Client: The target is a protein-tyrosine-phosphatase from Enterobacteriaceae, or possibly one domain of it. The starting design is an antibody Fv.

Target sequence: MGGITLRHILVVCTGNICRSPAAAGLLAAQLEGNVASAGIHALSGHRADARAMRLAERRGVSLYGHQARQLTRQMCRHSDLILAMERGHIGYIANMAPEALGKTLLLGHWLDSPEIADPWQESDARFEQIFSHIERAVGRWVSVLNASYQHQGQR
Starting heavy-chain and light-chain sequences: VH: QVQLVQSGAEVKKPGASVKVSCKASGYTLDGSQISWVRQAPGQGIEWMGWIFFYSGTTNYAQKVQGRVTMTTDRSTSTAYMDLRSLRSDDTAVYYCARWQNNYNSSGGFRGTTVVWGQGTTVTVSS VL: DVVMTQSPLSLPVTLGQPASISCRSSQSFLSSNVVTIFNWFQQRPGQSPRRLIYKISNRDSGVPDRFSGSGSGTDFTLKISRVEAEDVGFYYCMQQIYGPYTFGGGTKVEIK

Computed backbone of the complex, before any changes:
């Protein structure tokens, strides 16, 4: 009985330049509502990493307008769903905004490998592997949410 | 406000090439995807490809793969589409379209806007 | 490539009456989120295309509320609840999730 579209999704990683901007961009292209991102130790004001930007563009998604920003408690409270990359990110959120824990899940929740590794300082090949991991995770979330949406007309 | 102004009409012989320009005024195109389409007389719209203005990342339609090159010039806010080895069935109106992601002040994605150029008629004939 | 098939090709309508245009995609993207790939464009005679609807059902800025989009699976519909004279022209569906982006063949709306 998924009768309500999520209006505010927040994607969280560490620096807010690689994983969470890519995931937010891919989600936003395929979902209704607002998808934003933030970092638990953000490189505030920085653009998305050039490799993340290039790989998202190959999927038709621009990260050009992204500016990294520090995660705040207010962002957590404003969001309907929070998607993190690693269990450590969830731990950070639980400490800072415990009221948001019940709406905080891993982006990779639906996958066999639910934690998404940090691509920082990795080879281009490893970065691409991690980006593919993000894509699979996003695909599952979009599939799940769309399936819930398709039940809106059912009793 | 972004307005897109395309170069003027072209008449070409088979085997020649054409380069159509698409220039923004009042804005940078750095965050934009520029798509190119064409519309043959009395026909529907056919996608030719796109280019991300800042990075130069491209994707071309299979039908024109190998004959098309899309480029950008950031200093003039201009995108170009170069179509080579022209054939009579390349006769069409060519359009550029700017796709721009919009973000709110909190960094959230708000949607995509699209703005079209006025079109450039390319005629390939004797 | 995803093929987009529109019907009807020509749609003569009476002013003030509803109009409906169908678009069928050759692929259903069960895991690829069909909801986000469908747009509707209007092209008035002698003009560039203008987007009306994005993400299946969302009206673009400045689009009158008489235009609505709906659909699921492979079948999508643009409706005009009360046709006005300025609605004359061609209408195209379009998918944009995967390159190549593809358009439907178009539907000519004219006043009879």
């Amino acid at each position: 009985m998924g009768g309500i579209t999520l209006r505010h999704i927040l994607v969280v990683c560490t620096g807010n330049i690689c994983r969470s901007p890519a995931a937010a961009g891919l989600l936003a292209a395929q979902l209704e509502g607002n998808v934003a991102s933030a970092g638990i130790h953000a490189l505030s004001g920085h653009r998305a990493d050039a490799r993340a930007m290039r790989l998202a563009e190959r999927r038709g998604v621009s990260l050009y307008g992204h500016q990294a920003r520090q995660l705040t408690r207010q962002m957590c409270r404003h969001s309907d769903l929070i998607l993190a990359m690693e269990r450590g990110h969830i731990g950070y959120i639980a400490n800072m905004a415990p009221e948001a824990l019940g709406k905080t899940l891993l982006l990779g929740h639906w996958l066999d490998s639910p934690e998404i590794a940090d691509p920082w300082q990795e080879s281009d090949a490893r970065f691409e592997q991690i980006f593919s991991h993000i894509e699979r995770a996003v695909g599952r979330w979009v599939s799940v949410l769309n399936a819930s949406y398709q039940h809106q007309g059912q009793r | 406000q972004v307005q897109l102004v395309q170069s003027g009409a072209e008449v070409k012989k088979p085997g020649a090439s054409v380069k159509v320009s698409c220039k923004a005024s009042g804005y940078t195109l750095d965050g934009s995807q520029i798509s190119w389409v064409r519309q043959a007389p009395g026909q529907g719209i056919e996608w030719m490809g796109w280019i991300f203005f800042y990075s130069g990342t491209t994707n071309y339609a299979q039908k024109v793969q190998g004959r098309v090159t899309m480029t950008t010039d950031r200093s003039t806010s201009t995108a170009y589409m170069d179509l080579r080895s022209l054939r009579s069935d390349d006769t069409a109106v060519y359009y550029c379209a700017r796709w721009q992601n919009n973000y709110n002040s909190s960094g959230g994605f708000r949607g995509t806007t699209v703005v079209w150029g006025q079109g450039t008629t390319v005629t390939v004939s004797s | 490539d995803v093929v987009m098939t529109q019907s009807p090709l020509s749609l003569p309508v009476t002013l003030g009456q509803p109009a409906s245009i169908s678009c069928r995609s050759s692929q259903s993207f069960l895991s690829s989120n069909v909801v986000t790939i469908f747009n509707w464009f209007q092209q008035r005679p002698g003009q560039s295309p203008r987007r009306l609807i994005y993400k299946i059902s969302n009206r673009d800025s400045g689009v009158p509320d008489r235009f609505s989009g709906s659909g699921s699976g492979t079948d999508f519909t643009l409706k005009i609840s009360r046709v006005e004279a300025e609605d004359v022209g061609f209408y195209y569906c379009m998918q944009q999730i995967y390159g190549p982006y593809t358009f439907g063949g178009g539907t000519k709306v004219e006043i009879k």

What does this enzyme do, and where does the antibody sit?

Consultant: Enzymes of this class remove phosphate from tyrosines. The site combines helix residues around Ala24 to Gln30 and Glu57 to Arg59, a strand from Asn34 to Ser37, and a loop from Gly60 to Arg69. In the starting model, heavy-chain Phe52 lies against the target's Glu57 to Ser62 stretch, heavy-chain Tyr103 reaches Ser62 and Gly65, and light-chain Lys55 and Asn58 cover Ala28 to Glu32. Numbers simply count along each chain. Every structure here is modelled, and every shift in binding is a prediction, not a measurement.

Client: Start with heavy-chain Asn104→Asp, in the third heavy-chain loop. What did Asn104 do?

Consultant: It only grazes the target's Asn34. The swap is neither favored nor disfavored by the calculation, so the reference stays. Asp104 gains a hydrogen bond to Asn34, but heavy-chain Tyr103 loses its side-chain bond to the backbone of the target's Ser62. Perhaps the gain and loss roughly cancel.

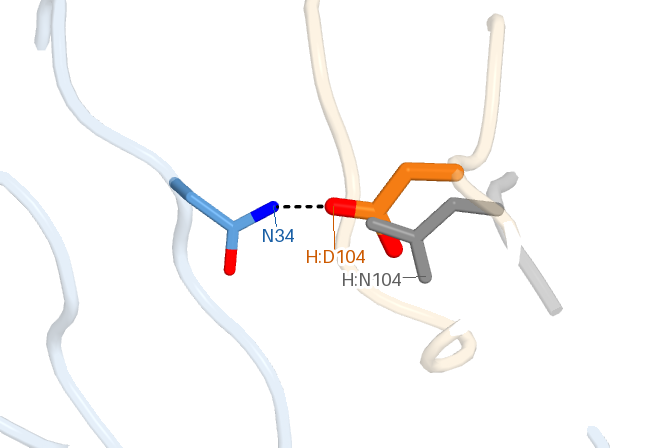
Heavy-chain Asn104→Asp, with the old side chain gray, the new one orange and the target's Asn34 blue. Each close-up shows one of several predicted models, with close polar atoms joined by dashes; the text goes by what most predictions agree on, which may be fewer bonds.

Client: And light-chain Tyr98→Gly, in the third light-chain loop?

Consultant: Tyr98 has no steady contact with the target. The calculation favors this mutant, which becomes the reference. Gly98 touches nothing either; the changes are in its neighbors. Heavy-chain Trp50 now packs against the target's Arg59 and Gly60, and the light-chain Gln96 side chain bonds to the backbone of Arg59. A smaller residue may let the surrounding loops settle closer, though the contacts don't prove it.

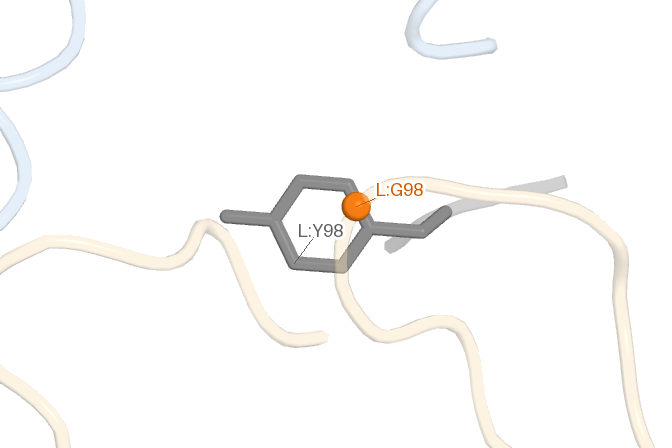
Light-chain Tyr98→Gly, with the old binder laid onto the new pose and no target residue close enough to draw.

Client: Now a pair: heavy-chain Thr57→Ser in the second loop, with light-chain Pro100→Thr in the third.

Consultant: Thr57 hydrogen-bonds to the target's Glu57 and packs on it, while Pro100 has no steady contact. Together the swaps are favored by the calculation, and both carry forward. Ser57 keeps the hydrogen bond, and Thr100 still makes no steady contact. Light-chain Ile37 now packs on the target's Ala29, and the backbones of light-chain Gly99 and the target's Arg59 pair, while the earlier Arg59 contacts of Trp50 and Gln96 disappear. The contacts don't show which swap matters.

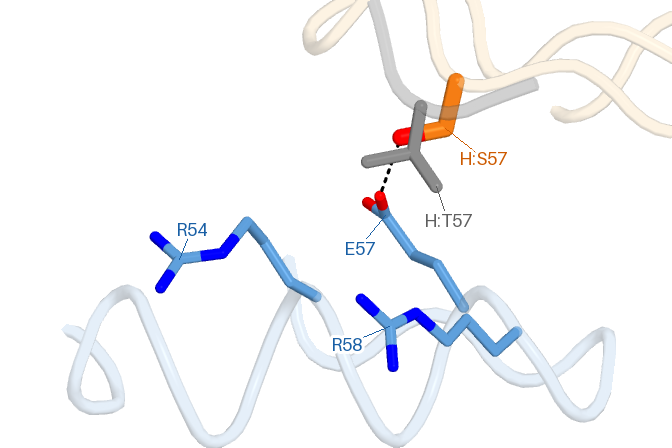
Heavy-chain Thr57→Ser near the target's Arg54, Glu57 and Arg58.

Client: Three at once: heavy-chain Gln33→Leu and Tyr54→Pro, in the first and second loops, and light-chain Ser32→Arg in the first.

Consultant: Gln33 skims the target's Gly60. Tyr54 packs on Tyr64 and hydrogen-bonds to Arg47, and Ser32 packs on Gly139. This mutant comes out level with the reference, which is kept. Leu33 changes little, while Pro54 and Arg32 are left with only marginal contact. Elsewhere, heavy-chain Asp30 and Tyr103 gain hydrogen bonds to the target's Tyr64 and the backbone of Ser62, which may offset the lost aromatic packing.

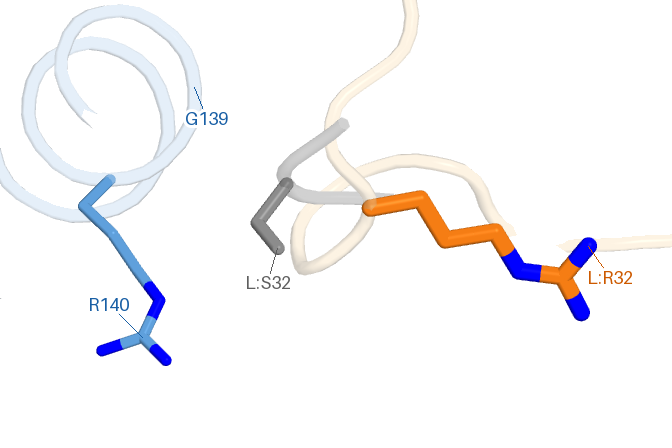
Light-chain Ser32→Arg near the target's Gly139 and Arg140.

Client: What about heavy-chain Asn102→Pro, in the third loop?

Consultant: Asn102 has no steady contact with the target. Here the swap is favored by the calculation, and Pro102 enters the reference. It packs on the target's Ala29, and the neighboring Tyr103 now packs on Ala24 and Gly25 and hydrogen-bonds to Ser37. Some bonds are lost, including that of heavy-chain Asn101 to the backbone of Ser62. A likely reason is that nonpolar proline suits the small, nonpolar Ala29 better than polar asparagine does.

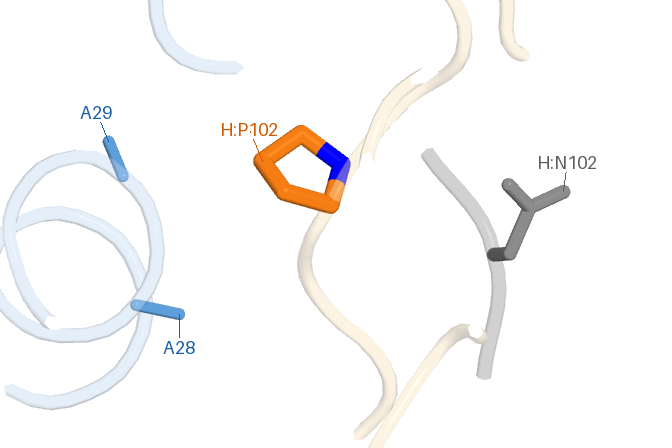
Heavy-chain Asn102→Pro near the target's Ala28 and Ala29, with the old binder laid onto the new pose.

Client: Heavy-chain Gln33→Leu returns, this time with light-chain Ile37→Val in the first loop.

Consultant: Gln33 still skims the target's Gly60, and Ile37 packs on Ala29. The calculation sees no real difference, and the reference stands. Leu33 touches no more than Gln33 did, and Val37 only brushes Ala29 and Gln30. Both residues at position 37 are nonpolar, so the slightly smaller one probably costs little.

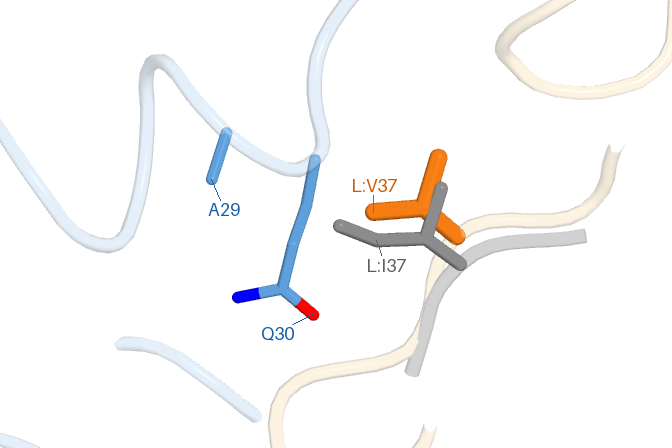
Light-chain Ile37→Val near the target's Ala29 and Gln30.

Client: Then heavy-chain Tyr103→Pro, right beside the new proline.

Consultant: Tyr103 is now a hub: it packs on the target's Ala24, Gly25, Ala28, Leu63 and His66, and hydrogen-bonds to Ser37 and His66. Replacing it is disfavored by the calculation, so Tyr103 stays. Pro103 merely grazes Gly65. Heavy-chain Phe109 picks up some contact, but probably not enough to replace a large aromatic ring with a polar hydroxyl.

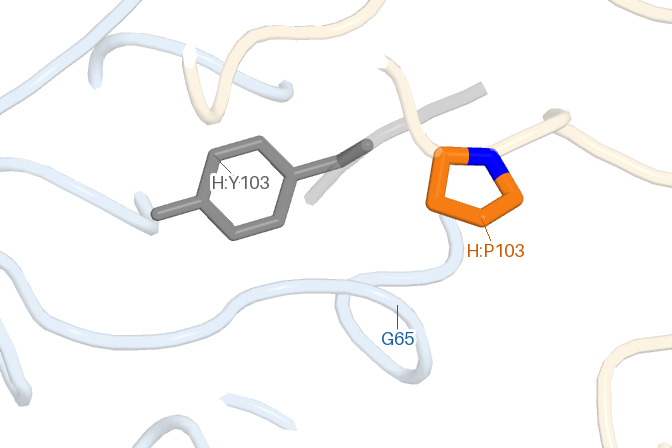
Heavy-chain Tyr103→Pro near the target's Gly65, with the old binder laid onto the new pose.

Client: Another pair, both heavy-chain: Phe52→Met in the second loop and Gly108→Tyr in the third.

Consultant: Phe52 packs on the target's Glu57, Gly60, Val61 and Ser62, while Gly108 barely meets Asn34. The mutant is disfavored by the calculation and is dropped. Met52 keeps Glu57 and Gly60 but loses Val61 and Ser62. Tyr108 packs on Asn34, yet Tyr103 loses its hydrogen bond to His66. Losing the flat aromatic ring at 52 may hurt, but the pair doesn't separate the two swaps.

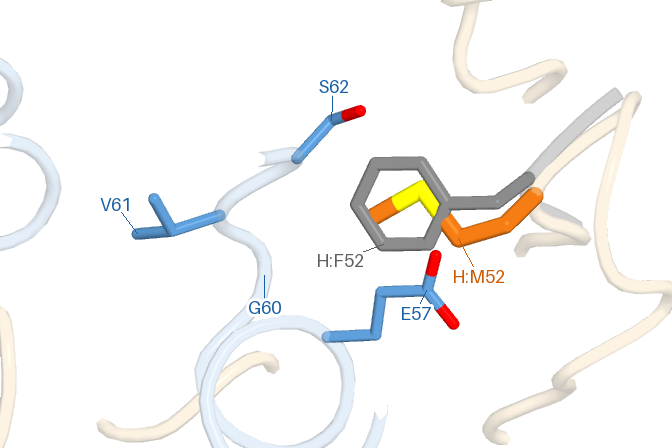
Heavy-chain Phe52→Met near the target's Glu57, Gly60, Val61 and Ser62.

Client: And light-chain Thr36→Met, in the first loop?

Consultant: Thr36 uses its backbone to hydrogen-bond to the target's Gln30. The swap is neither favored nor disfavored by the calculation, and Thr36 remains. Met36 makes the same backbone bond, which probably explains why the side chain matters little.

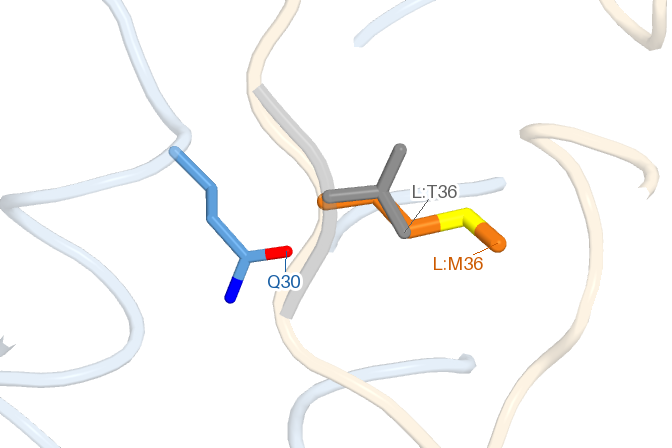
Light-chain Thr36→Met near the target's Gln30.

Client: Three together: heavy-chain Gly31→Ser and Gly108→Val, in the first and third loops, and light-chain Lys55→Asp in the second.

Consultant: Gly31 grazes the target's Ser62 and Tyr64, and Gly108 grazes Asn34. The Lys55 side chain bonds to the backbone of Ala28 and Leu31 and packs on Gln30 and Leu31. This mutant is strongly disfavored by the calculation, and none of it is kept. Ser31 behaves as Gly31 did, and Val108 packs on Ala28. Asp55 holds only its packing on Gln30. The shorter, oppositely charged side chain at 55 is a plausible cause, but the swaps weren't separated.

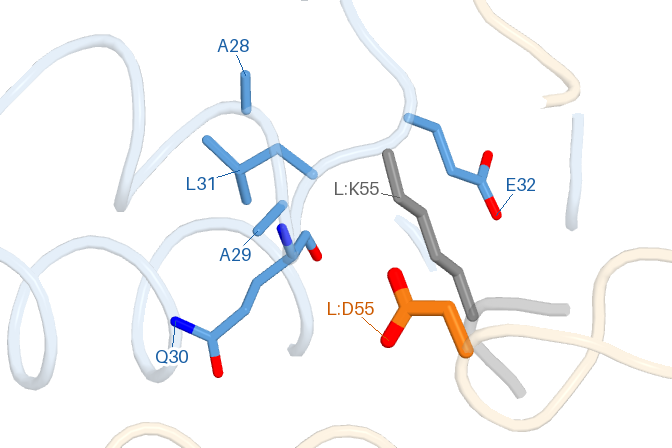
Light-chain Lys55→Asp near the target's Ala28, Ala29, Gln30, Leu31 and Glu32.

Client: Heavy-chain Gly31→Asp on its own?

Consultant: Gly31 again only grazes the target's Ser62 and Tyr64. By the calculation this is a tie, and Gly31 stays. Asp31 packs on Tyr64, and light-chain Leu30 gains a backbone bond to Ser143. The contacts don't explain why these additions bring no predicted benefit.

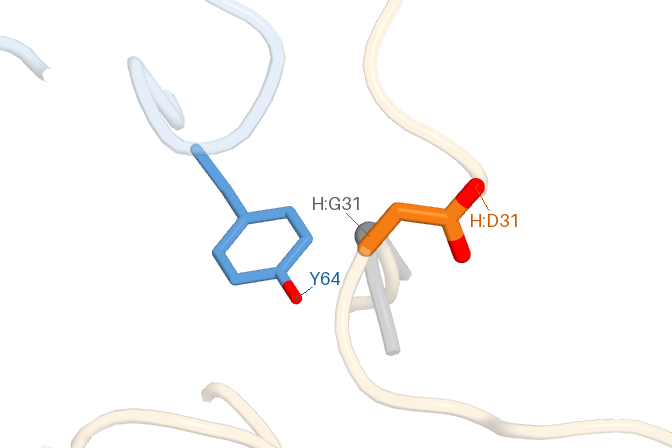
Heavy-chain Gly31→Asp near the target's Tyr64.

Client: Next, heavy-chain Gly107→Leu in the third loop, with light-chain Ile56→Pro and Gly99→Leu in the second and third.

Consultant: Gly107 lightly meets the target's Val35 and Ala36, Ile56 barely reaches Gln150, and Gly99 pairs backbone to backbone with Arg59. The calculation strongly disfavors the trio, and the reference is unchanged. Leu99 packs on Arg58 and Arg59 but loses the backbone pairing; Leu107 only brushes Asn34, and Pro56 has no steady contact. Heavy-chain Ser57 also loses the target's Glu57. Bulk where glycine sat may push the loops away, though no single swap can be blamed.

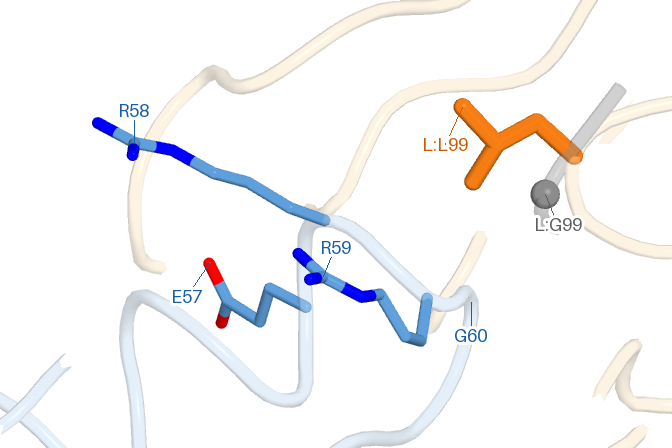
Light-chain Gly99→Leu near the target's Glu57, Arg58, Arg59 and Gly60.

Client: Light-chain Ile37→Val again, now alone?

Consultant: Ile37 packs on the target's Ala29, as before. Once more the swap is neither favored nor disfavored by the calculation, and Ile37 stays. Val37 has only light contact with Ala29 and Gln30, so this spot seems to accept either nonpolar side chain.

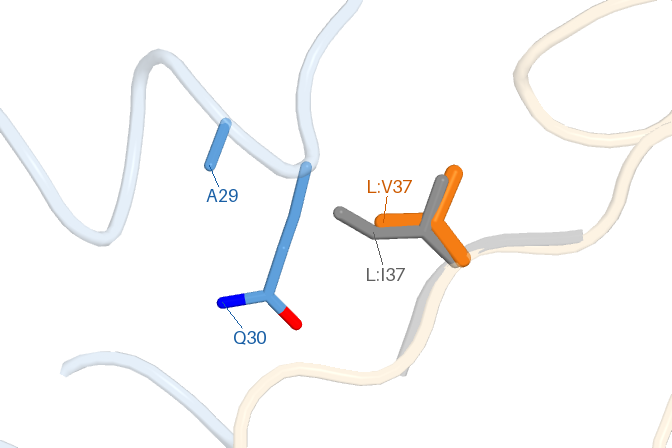
Light-chain Ile37→Val, made alone, near the target's Ala29 and Gln30.

Client: Light-chain Asn33→Met, in the same loop?

Consultant: Asn33 sits at the margin, just meeting the target's Glu135 and Arg136. The mutant and the reference are level in the calculation, so Asn33 is retained. Met33 packs on Arg136, but a nonpolar side chain probably gains little beside charged residues.

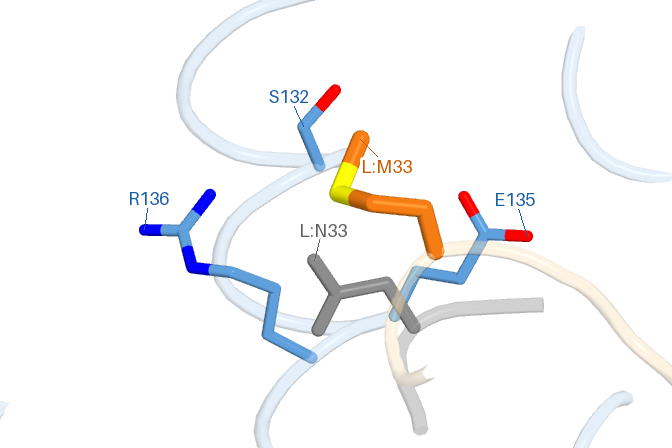
Light-chain Asn33→Met near the target's Ser132, Glu135 and Arg136.

Client: Three heavy-chain swaps: Asp30→Asn, Trp50→Thr and Ser105→Thr, one in each loop.

Consultant: Asp30 packs on the target's Tyr64, and Trp50 on Gly60. Ser105 packs on His66, pairs by backbone with Ser37, and bonds to Arg69 and the backbone of Gln67. The trio is favored by the calculation, and all three swaps join the reference. Asn30 still packs on Tyr64, and Thr50 has no steady contact. Thr105 keeps its bonds, adds one to His66, and packs on Gln67 and Arg69 too. Heavy-chain Asn59 and light-chain Gln96 also gain side-chain bonds to the backbone of Glu57 and Gly60. Threonine's extra methyl may help at 105, but the credit can't be divided.

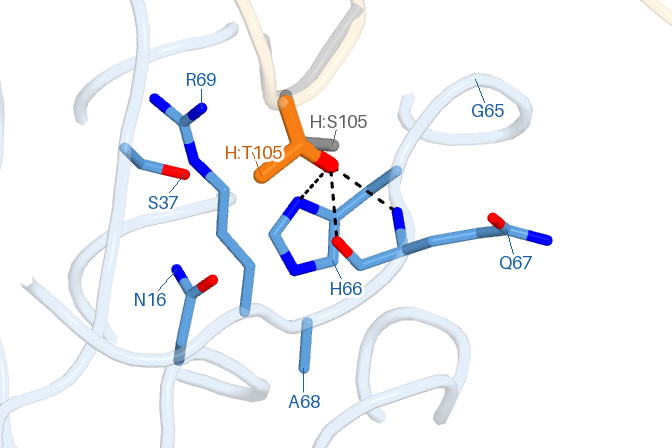
Heavy-chain Ser105→Thr near the target's Asn16, Ser37, Gly65, His66, Gln67, Ala68 and Arg69.

Client: Light-chain Ser57→Gln, in the second loop?

Consultant: Ser57 just touches the target's Glu32. The calculation leaves this one level, and Ser57 stays. Gln57 shifts to a faint contact with Tyr149, while heavy-chain Arg110 packs on Glu32 and bonds to its backbone. Why that brings no predicted gain isn't clear from the contacts.

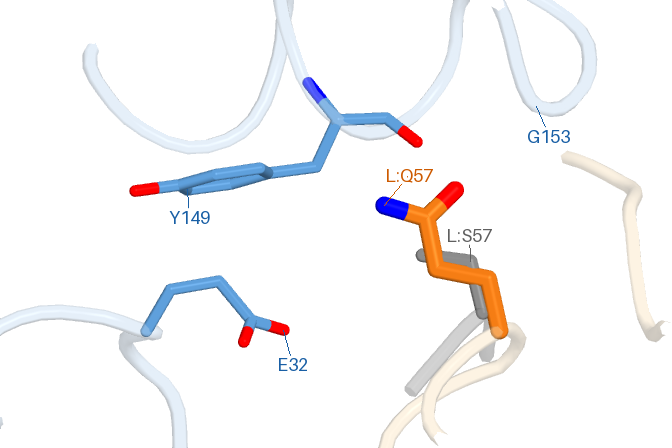
Light-chain Ser57→Gln near the target's Glu32, Tyr149 and Gly153.

Client: And heavy-chain Gly31→Asp, tried against the updated reference?

Consultant: Gly31 still makes slight contact with the target's Ser62 and Tyr64. Again the swap is neither favored nor disfavored by the calculation, and Gly31 is kept. Asp31 packs on Tyr64, as it did before; that contact alone seems to add little.

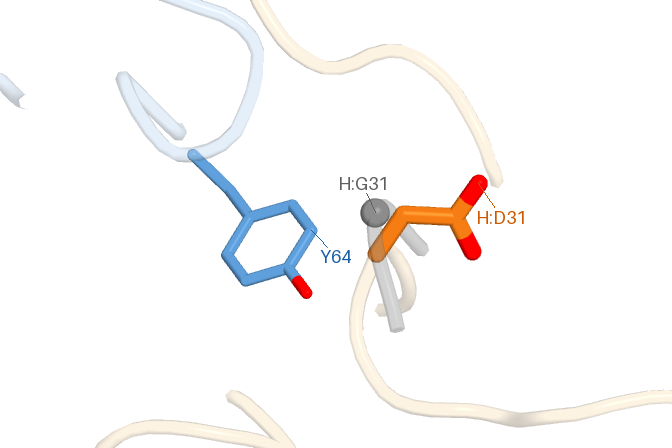
Heavy-chain Gly31→Asp in the updated reference, near the target's Tyr64.

Client: So which design stands at the end?

Consultant: The best is the reference carrying heavy-chain Asn30, Thr50, Ser57, Pro102 and Thr105, with light-chain Gly98 and Thr100. It is strongly favored by the calculation over the start, and its predicted pose is confident. Whether it really binds is unknown.

Final heavy-chain and light-chain sequences: VH: QVQLVQSGAEVKKPGASVKVSCKASGYTLNGSQISWVRQAPGQGIEWMGTIFFYSGSTNYAQKVQGRVTMTTDRSTSTAYMDLRSLRSDDTAVYYCARWQNPYNTSGGFRGTTVVWGQGTTVTVSS VL: DVVMTQSPLSLPVTLGQPASISCRSSQSFLSSNVVTIFNWFQQRPGQSPRRLIYKISNRDSGVPDRFSGSGSGTDFTLKISRVEAEDVGFYYCMQQIGGTYTFGGGTKVEIK

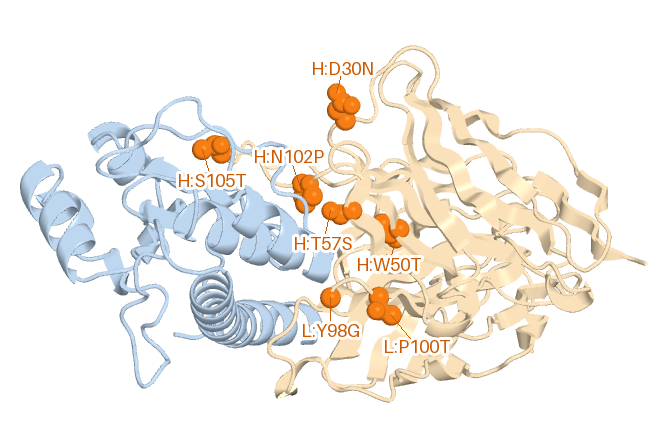
The whole final complex, target pale blue and binder pale orange, with the side chains that differ from the start as orange spheres.

Client: What does this target want from a binder?

Consultant: Above all, the predictions favor a large aromatic with a hydroxyl at heavy-chain 103, reaching the target's Ala24, Gly25, Ala28, Ser37 and His66; proline there is disfavored. Beside it, at 102, nonpolar proline is favored over asparagine. At 105, a small hydroxyl residue suits the Ser37 to Arg69 surface, with threonine perhaps better than serine.

In the second heavy-chain loop, an aromatic at 52 appears to suit Glu57 to Ser62, though methionine was tested only alongside another swap. Small hydroxyl residues at 55 and 57 bond to the target's Glu57; position 55 was never varied.

On the light chain, glycine at 98 is favored over tyrosine. Lys55 and Gly99 look worth keeping, for the bonds to Ala28 and Leu31 and for the backbone pairing at Arg58 or Arg59. An acidic residue at 55 and a bulky one at 99 are best avoided, with the caution that both were tested only in groups. Asn58, which bonds to the target's Glu32, was never varied.

Other positions look tolerant: heavy-chain 31 accepts aspartate, and light-chain 33, 36, 37 and 57 accept the single swaps tried. There, an added contact doesn't by itself bring a predicted gain.